# Reworking a minibinder against ribulose-phosphate 3-epimerase

The target is ribulose-phosphate 3-epimerase from Actinomycetota.

Target sequence: MERELLIAPSILSADFSCLAEQVAKAAEGGADLLHVDVMDGHFVPNITIGPLVVESLKRSTILPIDVHLMIDNPERYLDQFIEAGASWISFHVEATNHSHRVIQRIKEYPGVKAGVALNPATPVTYLHHILEDLDFVLIMSVNPGFGGQKFIPNALEKIEVVRHMIDSKGLDVKIQVDGGISAANADRVVLKGAEILVAGSAIFGAEDIPQAVRGIRKAAPI

Starting minibinder: SEEEAREAQREQFLKNAAEMFQKLLAFFAGLFANAEKKGEDGEDPMELFERSMEEFAEMVEDYLDS

Here is the predicted structure of the unmutated complex.
Amino acid sequence: MERELLIAPSILSADFSCLAEQVAKAAEGGADLLHVDVMDGHFVPNITIGPLVVESLKRSTILPIDVHLMIDNPERYLDQFIEAGASWISFHVEATNHSHRVIQRIKEYPGVKAGVALNPATPVTYLHHILEDLDFVLIMSVNPGFGGQKFIPNALEKIEVVRHMIDSKGLDVKIQVDGGISAANADRVVLKGAEILVAGSAIFGAEDIPQAVRGIRKAAPI
Amino acid sequence: SEEEAREAQREQFLKNAAEMFQKLLAFFAGLFANAEKKGEDGEDPMELFERSMEEFAEMVEDYLDS
Repeated sequence: MERELLIAPSILSADFSCLAEQVAKAAEGGADLLHVDVMDGHFVPNITIGPLVVESLKRSTILPIDVHLMIDNPERYLDQFIEAGASWISFHVEATNHSHRVIQRIKEYPGVKAGVALNPATPVTYLHHILEDLDFVLIMSVNPGFGGQKFIPNALEKIEVVRHMIDSKGLDVKIQVDGGISAANADRVVLKGAEILVAGSAIFGAEDIPQAVRGIRKAAPI
Repeated sequence: SEEEAREAQREQFLKNAAEMFQKLLAFFAGLFANAEKKGEDGEDPMELFERSMEEFAEMVEDYLDS
């Protein structure tokens, strides 16, 4: 099984006073995407940033921007984030009654990758009829809304089941995992079928950011 | 109780919002420092700051009104 591994550092854990410099260090270490967590205080009990900060980031990095929408009614905001510079965008299946329509709207933008995220308790069966339309699935290995949480071990089984669903249909859909990822667990997560690892404090909380990125990649079995 | 759980959730939200606000201030302080240091006609940090703070305040107000 030969799958490309992508590493997506999450800026939520970064030092915002020198954000461009820290992002450049993550890129130097071999990061592939820049993960941006967007929270509205309604879907999750926290708020973060909007499209204007995403726009500023797009101007300051060569990394493609991966926007993770943790907001109610994501269909109301897709255009703003994509126009601000999101190359990858995911929304939570629990946040809308119209996930198929949201996916179709995203796919109207050439070159933008469409993803659907699942909370820890959300069954994978929610993917059954939309998986074919996705570029990636985001499996939360923590409850969304807070940084610094520990990896939820039950996510490993979910990753494995989704990997099987994708492979059994012959689909080219990537599995992204977000929550508690570090060099200590990257091998297990990748072995279960993950292809995109989101890591926050394991990268931006390290003294040597480039080496932290390389350490996560070296720990994975690919 | 449900009332105690709601109050704890609101208190945690406000704490997290204050932390995010400090991160946004730090972000814009960095943008202002880079613009002054280089003297370039790059992105206008003051306009971005004002709009970003307005956007953030609207999100906090919307939560408090719910």

Every structure and binding outcome here is a computed prediction, and none has been measured.

## Round 1: K23→R + F56→N

K23→R + F56→N is predicted to leave the binder's hold on the target far looser than that of the starting design, our first template. In the template, K23 on the binder's first helix hydrogen-bonds to the backbone of target L12 and lies against target F16, while F56 on the second helix rests on target I47. The variant cannot be placed reliably, so we have no new contacts to read. Arginine keeps the charge, whereas asparagine puts a small polar group where a ring met a hydrophobic side chain. That makes F56→N the likelier culprit, though the pair cannot prove it.

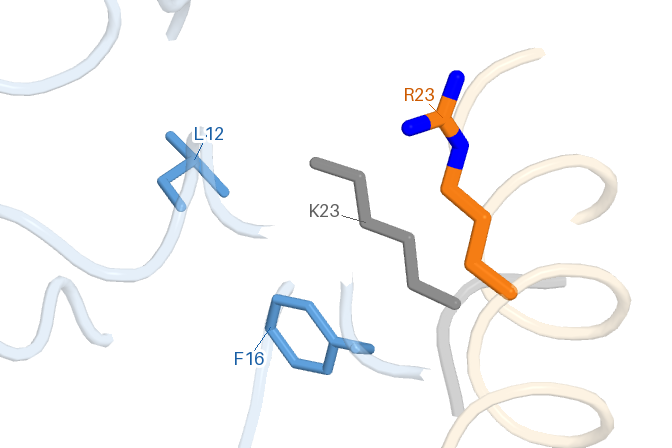
K23→R laid onto the template's pose near target L12 and F16, with the old side chain in gray, the new one in orange and target residues in blue. In every panel, a dashed line is a polar contact in that particular model; the text goes by what most predictions agree on, which may be fewer bonds.

## Round 2: L48→F + E55→D

The L48→F + E55→D variant is predicted to be a much weaker binder than the template. Both positions are on the binder's second helix, where L48 touches target L52 and E55 sits against target G50. No dependable complex emerges after the swaps. The ring may fit poorly beside L52, or the shorter aspartate, a poor helix former, may fall short of G50. We keep the starting design.

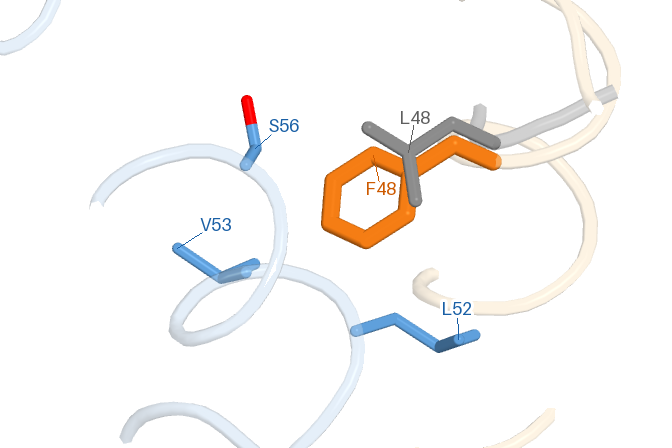
L48→F laid onto the template's pose, beside target L52, V53 and S56.

## Round 3: K23→L + F56→V

When K23→L + F56→V is applied, contact with the target should weaken sharply. Again the binding mode is uncertain, so we can only reason from the old contacts. Leucine's side chain cannot donate the hydrogen bond that binder K23 makes to the target's L12 backbone, and valine offers target I47 much less surface than phenylalanine. Either loss could matter, and neither swap is kept.

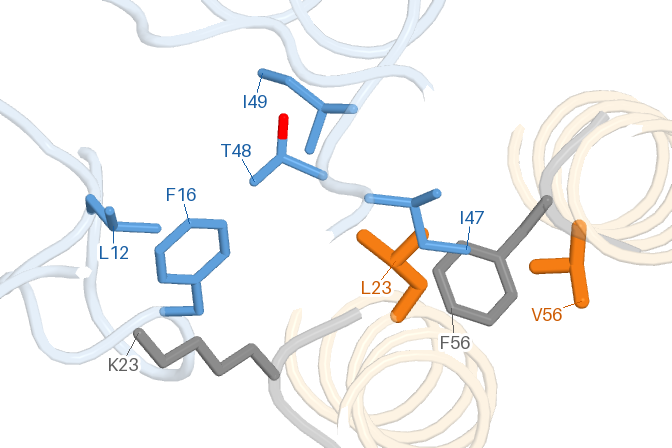
K23→L + F56→V laid onto the template's pose, with target L12, F16, I47, T48 and I49.

## Round 4: L48→K + E55→W

With L48→K + E55→W, the modelled complex seems far more tightly bound. Where binder E55 reached only target G50, the tryptophan spreads across target V38, M39, D40, I49, G50, P51, I71 and Y77. This largely hydrophobic patch suits a broad ring system better than a carboxylate. Binder K48, meanwhile, gives up the leucine's contact with target L52 and sits near the like charge of target R59. I would infer that tryptophan drives the gain, although neither swap is tested alone.

The first helix shifts its contacts too. Binder F13, L24 and F27 pick up target P45, F16 and L57 respectively. Binder A17 leaves target I47, binder A26 leaves target F16, and binder K23 loses its bond to the L12 backbone. This variant becomes the template.

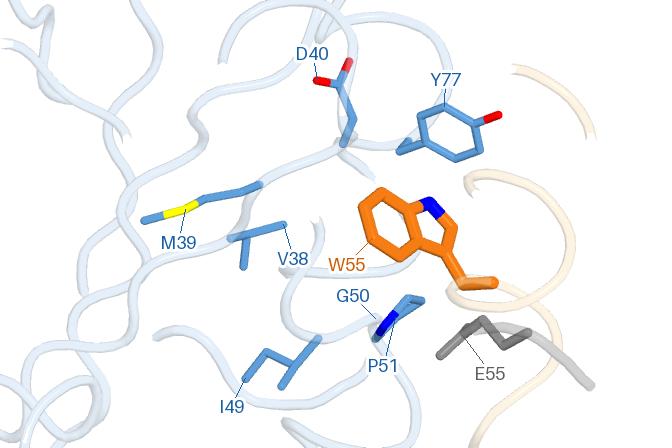
E55→W among target V38, M39, D40, I49, G50, P51 and Y77.

## Round 5: L31→S + E58→V

L31→S + E58→V leaves the predicted hold looser than the template's. Binder L31, on the first helix, only grazes target S56 and S60, and binder E58, on the second, just brushes target Y77. Neither replacement keeps a lasting contact. Binder S52 also loses target L52, and binder F56 loses target T48. Serine and valine both favor helices less than the residues they replace, so these rim positions may help by steadying their neighbors. The template stays.

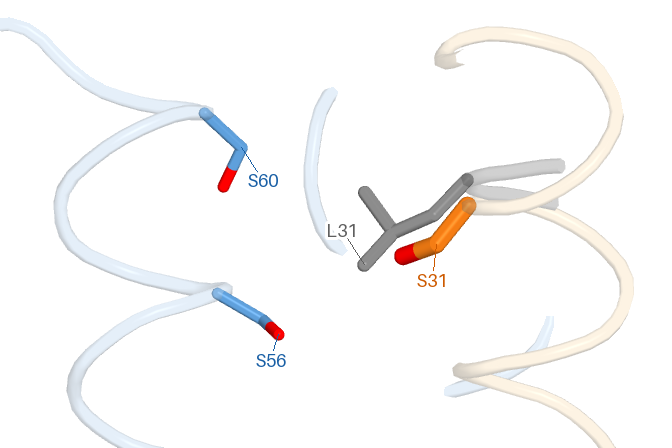
L31→S beside target S56 and S60.

## Round 6: M20→Y

The M20→Y variant is computed to be a far weaker binder than the template. Binder M20, midway along the first helix, lies against target T48, and with tyrosine there the binder has no trustworthy placement. Methionine is slim and flexible, so a plausible reading is that the space cannot take a rigid ring with a hydroxyl. We keep the methionine.

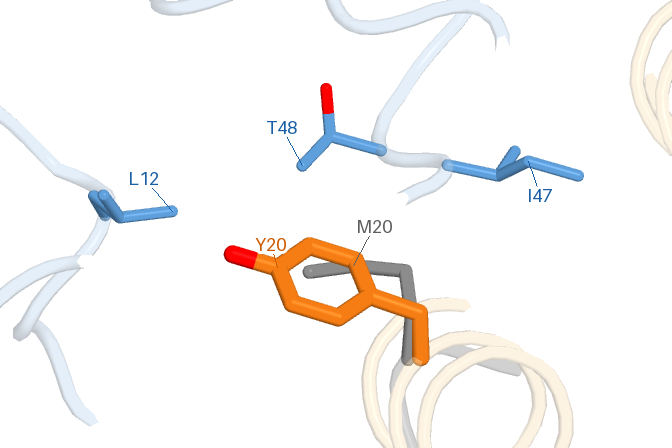
M20→Y with target L12, I47 and T48.

## Round 7: L24→S + F56→L

When L24→S + F56→L is applied, binding is expected to weaken greatly. Binder L24 nestles against target F16 and I49, whereas serine only skims target I49 and V53. At binder position 56, leucine keeps target I47 but lets go of T48. The losses spread, with binder F13 leaving target P45 and N46, and binder W55 leaving target M39.

There are gains: binder F27 meets target V53 and forms a backbone hydrogen bond with target F16, and binder E58 makes a salt bridge with target R76. They apparently cannot make up for the thinner hydrophobic packing, and both swaps are dropped.

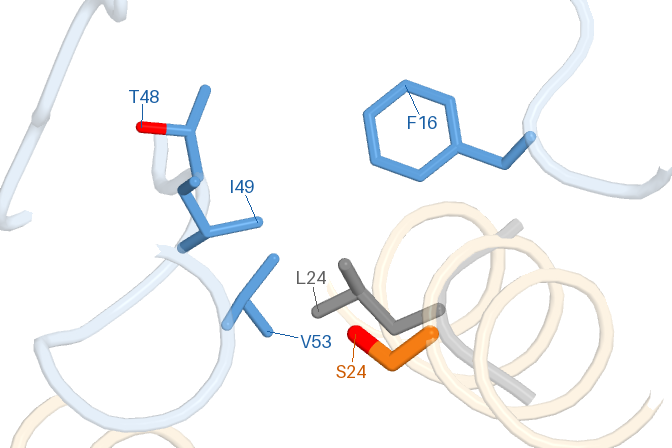
L24→S with target F16, T48, I49 and V53.

## Round 8: K23→R

With K23→R alone, the predicted complex seems more tightly bound. In the template, binder K23 only leans on target F16. Arginine keeps that contact and hydrogen-bonds to the backbone of target L12 and A14. Its longer reach and forked guanidinium group probably suit backbone carbonyls that lysine no longer engages. The same swap was part of round 1, which adds to the suspicion about F56→N, although the template was different then. R23 joins K48 and W55 in the new template.

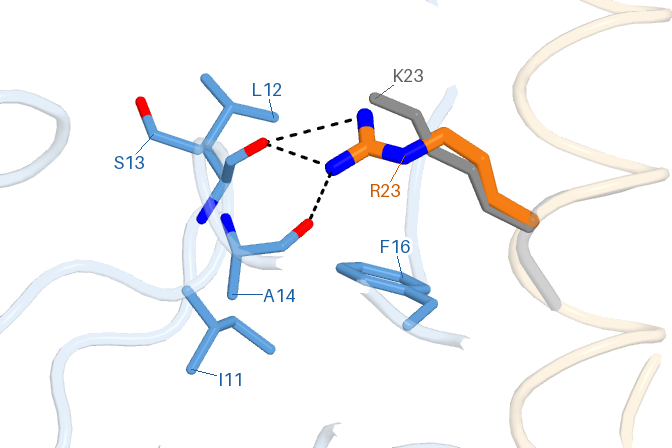
K23→R beside target I11, L12, S13, A14 and F16.

## Round 9: Q9→R

Q9→R is predicted to loosen the binder's hold greatly. Position 9 lies early in the binder's first helix, and neither glutamine nor arginine keeps a consistent contact with the target. The contacts do not explain this loss, and we keep Q9.

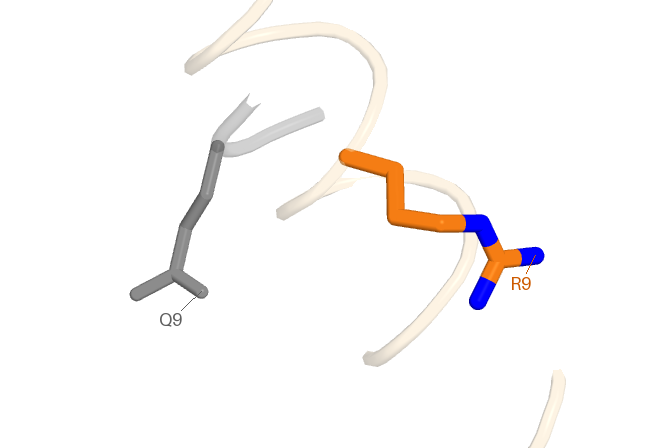
Q9→R with the old binder laid onto the new pose and no target residue near enough to draw.

## Round 10: D44→E

The D44→E variant is predicted to be a much weaker binder than the template. D44, in the loop between the binder's helices, has no lasting target partner, while the longer glutamate forms a salt bridge with target R59. Around it the packing is reshuffled. Binder F27 trades target L57 for V53, binder F28 loses target S56, and target L52 passes from binder S52 to binder K48 and R51. The salt bridge may come at the cost of a better seating of the helices, so D44 stays.

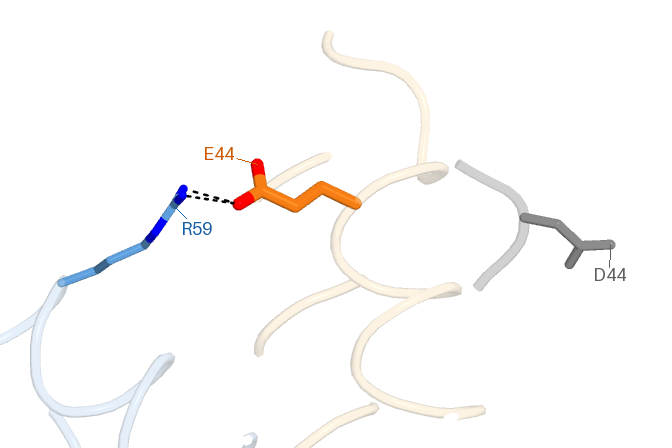
D44→E near target R59, with the old binder laid onto the new pose.

## Round 11: Q9→R + L24→I

When Q9→R + L24→I is applied, contact with the target should weaken severely. Binder Q9 has no regular partner and binder L24 rests on target F16, but the variant yields no reliable arrangement to compare. Isoleucine branches close to the backbone and might fit that spot less well. However, Q9→R is already very costly alone, so we learn little about isoleucine. The template is unchanged.

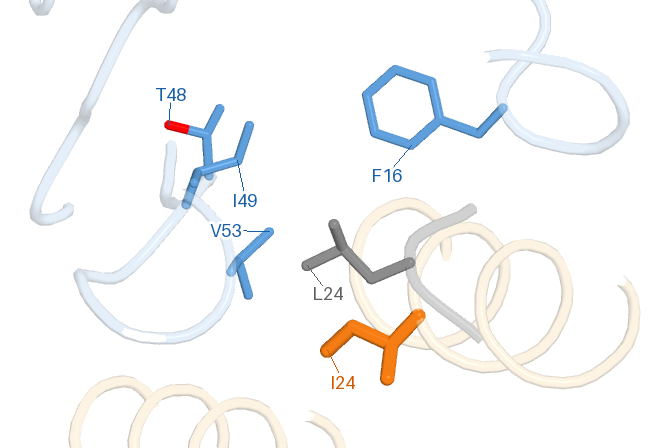
L24→I laid onto the template's pose, with target F16, T48, I49 and V53.

## Round 12: N16→P + R23→A

With N16→P + R23→A, the modelled complex seems far more loosely bound. Binder N16 hydrogen-bonds to target N46, and binder R23 ties onto the target backbone at L12 and A14 while covering F16. The variant cannot be positioned with any assurance. Neither new side chain can make those bonds, and proline is also likely to kink the first helix. We cannot apportion the damage, and keep neither swap.

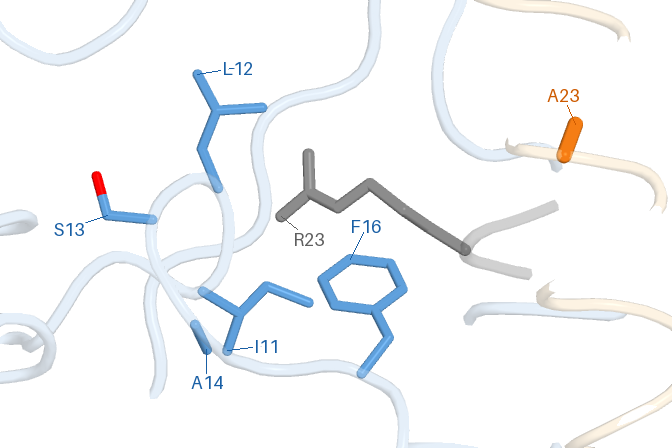
R23→A laid onto the template's pose, beside target I11, L12, S13, A14 and F16.

## Round 13: F27→L + K48→R

F27→L + K48→R leaves the computed hold far looser than the template's. Binder F27 spans target F16, L19, S56 and L57, and binder K48 sits close to target R59. The variant's placement is unresolved. Leucine may be too small to bridge the surface the ring covers, and arginine preserves the like-charge pairing with a bulkier group. Either could contribute, and we stay with the template.

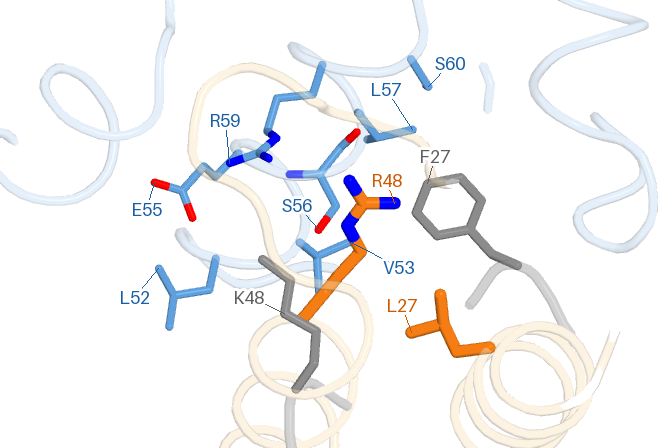
F27→L + K48→R laid onto the template's pose, with target L52, V53, E55, S56, L57, R59 and S60.

## Round 14: F56→N

The F56→N variant is expected to be a far weaker binder than the template. Binder F56 covers target I47 and T48, and with asparagine no credible complex is found. This isolates the swap suspected in round 1. Valine and leucine also fared badly here, albeit alongside other swaps, so the site probably needs a large nonpolar face. F56 stays.

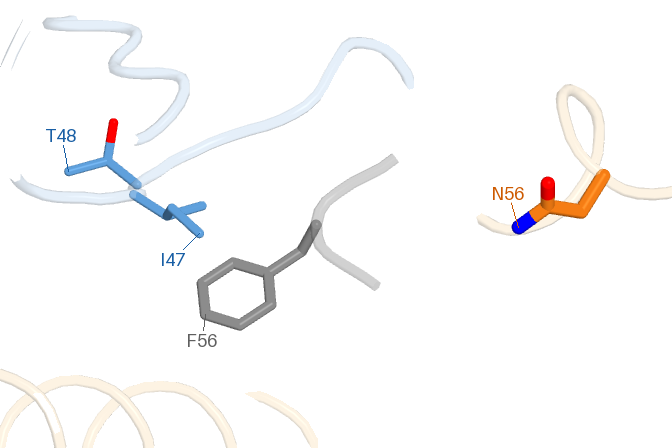
F56→N laid onto the template's pose, beside target I47 and T48.

## Round 15: N34→Y

When N34→Y is applied, binding is predicted to weaken. Binder N34, late in the first helix, has no settled contact, whereas tyrosine reaches target A20. Binder F27 also gains target V53, and binder L31 gains target S56. These added contacts do not account for the poorer result, and the swap is set aside.

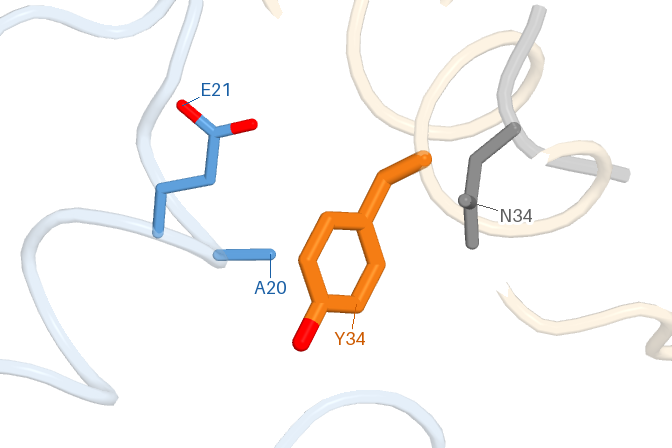
N34→Y near target A20 and E21.

## Round 16: G42→V

With G42→V, the predicted complex seems more loosely bound. Neither residue at this binder loop position stays in touch with the target. Elsewhere, binder N16 settles against target N46, binder F27 meets target V53, and binder D44 forms a salt bridge with target R59. But binder L24, F28 and S52 lose target F16, S56 and L52 respectively. Valine may restrict a turn that glycine makes easily, shifting the helices. As in round 10, a bridge to R59 comes with lost packing, and we keep G42.

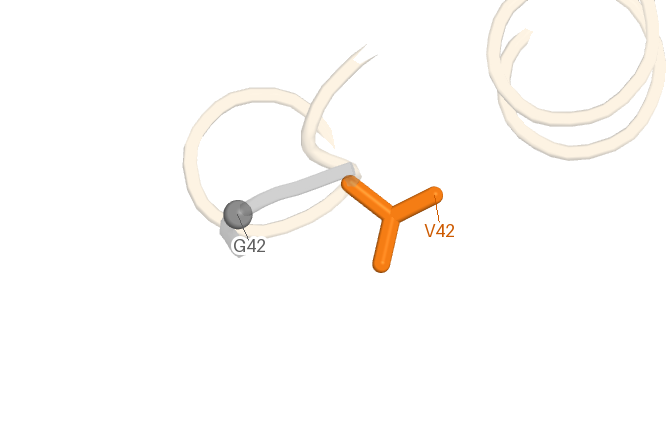
G42→V with the old binder laid onto the new pose and no target residue close enough to show.

## Round 17: F13→V

F13→V is predicted to leave the hold much looser. Binder F13 lies across a target loop at G41, P45, N46 and I47, and valine keeps none of those contacts. Binder W55 also loses target M39 and D40, and binder F28 loses target S56. The ring seems to anchor this end of the first helix and help seat the rest of the binder, so it stays.

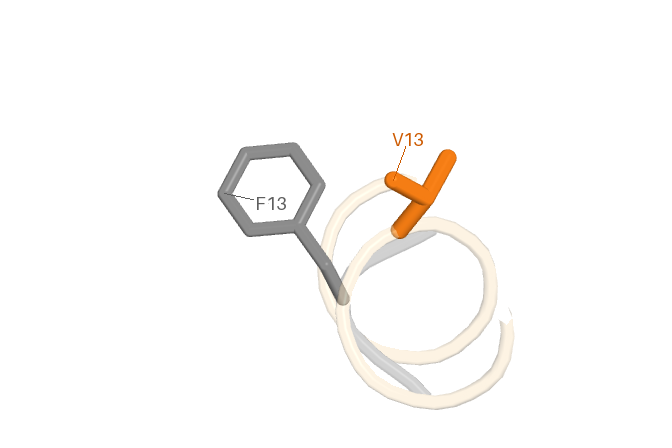
F13→V with the old binder laid onto the new pose and no target residue within drawing range.

## Round 18: F28→A

The F28→A variant is computed to be a much weaker binder than the template. Binder F28, on the first helix, presses on V53 and S56 of a target helix, which alanine does not steadily reach. Binder M20, F27 and R51 gain target F16, V53 and L52 respectively, but F27 loses target L57, binder S52 loses target L52, and binder F56 loses target T48. The neighbors seem to rearrange around the gap without replacing the ring, and the swap is dropped.

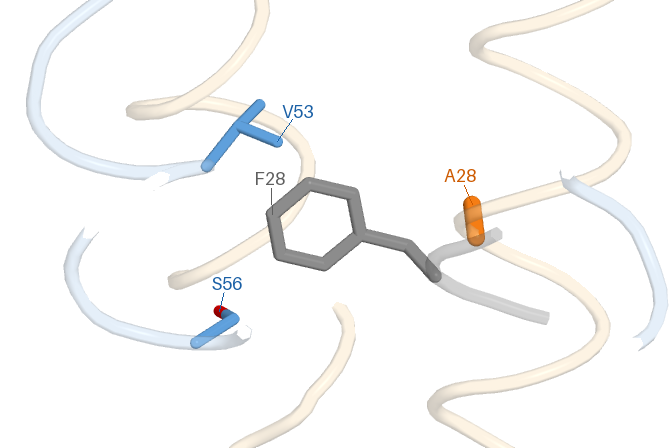
F28→A beside target V53 and S56.

## The resulting design

The best design is the round 8 template, carrying K23→R + L48→K + E55→W. It is predicted to bind far better than the starting design, and its interface is modelled with confidence.

Final sequence: SEEEAREAQREQFLKNAAEMFQRLLAFFAGLFANAEKKGEDGEDPMEKFERSMEWFAEMVEDYLDS

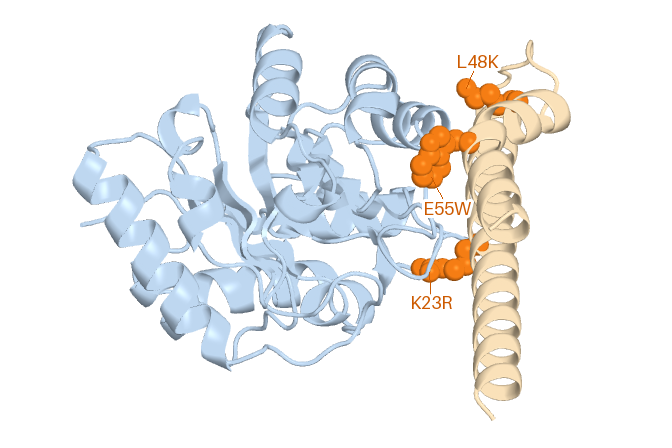
The whole final complex, with the target in pale blue, the binder in pale orange and side chains that differ from the start as orange spheres.

## What this target wants from a binder

The predictions favor large aromatic side chains on both binder helices. Tryptophan at 55 covers the patch around target M39, I49, P51, Y77 and F81, though its benefit is seen only together with K48. Phenylalanine is favored at 13 for the target's G41 to I47 loop, at 28 for target V53 and S56, and at 56 for target I47 and T48, and a single swap to a smaller residue is very costly at each. Binder F27 and L24, both against target F16, look worth keeping on the evidence of paired swaps. At binder position 20, flexible methionine is preferred to tyrosine.

Among polar contacts, the predictions favor binder R23, which bonds to the target backbone at L12 and A14. Binder N16 adds a hydrogen bond to target N46, though it is never tested alone.

They argue against shrinking the hydrophobic anchors or making them polar, and against altering binder G42 or D44 in the loop. Extra contacts at the rim, such as a salt bridge to target R59 or a tyrosine on target A20, bring no predicted gain. Even a position away from the target, such as binder Q9, cannot be assumed free to change.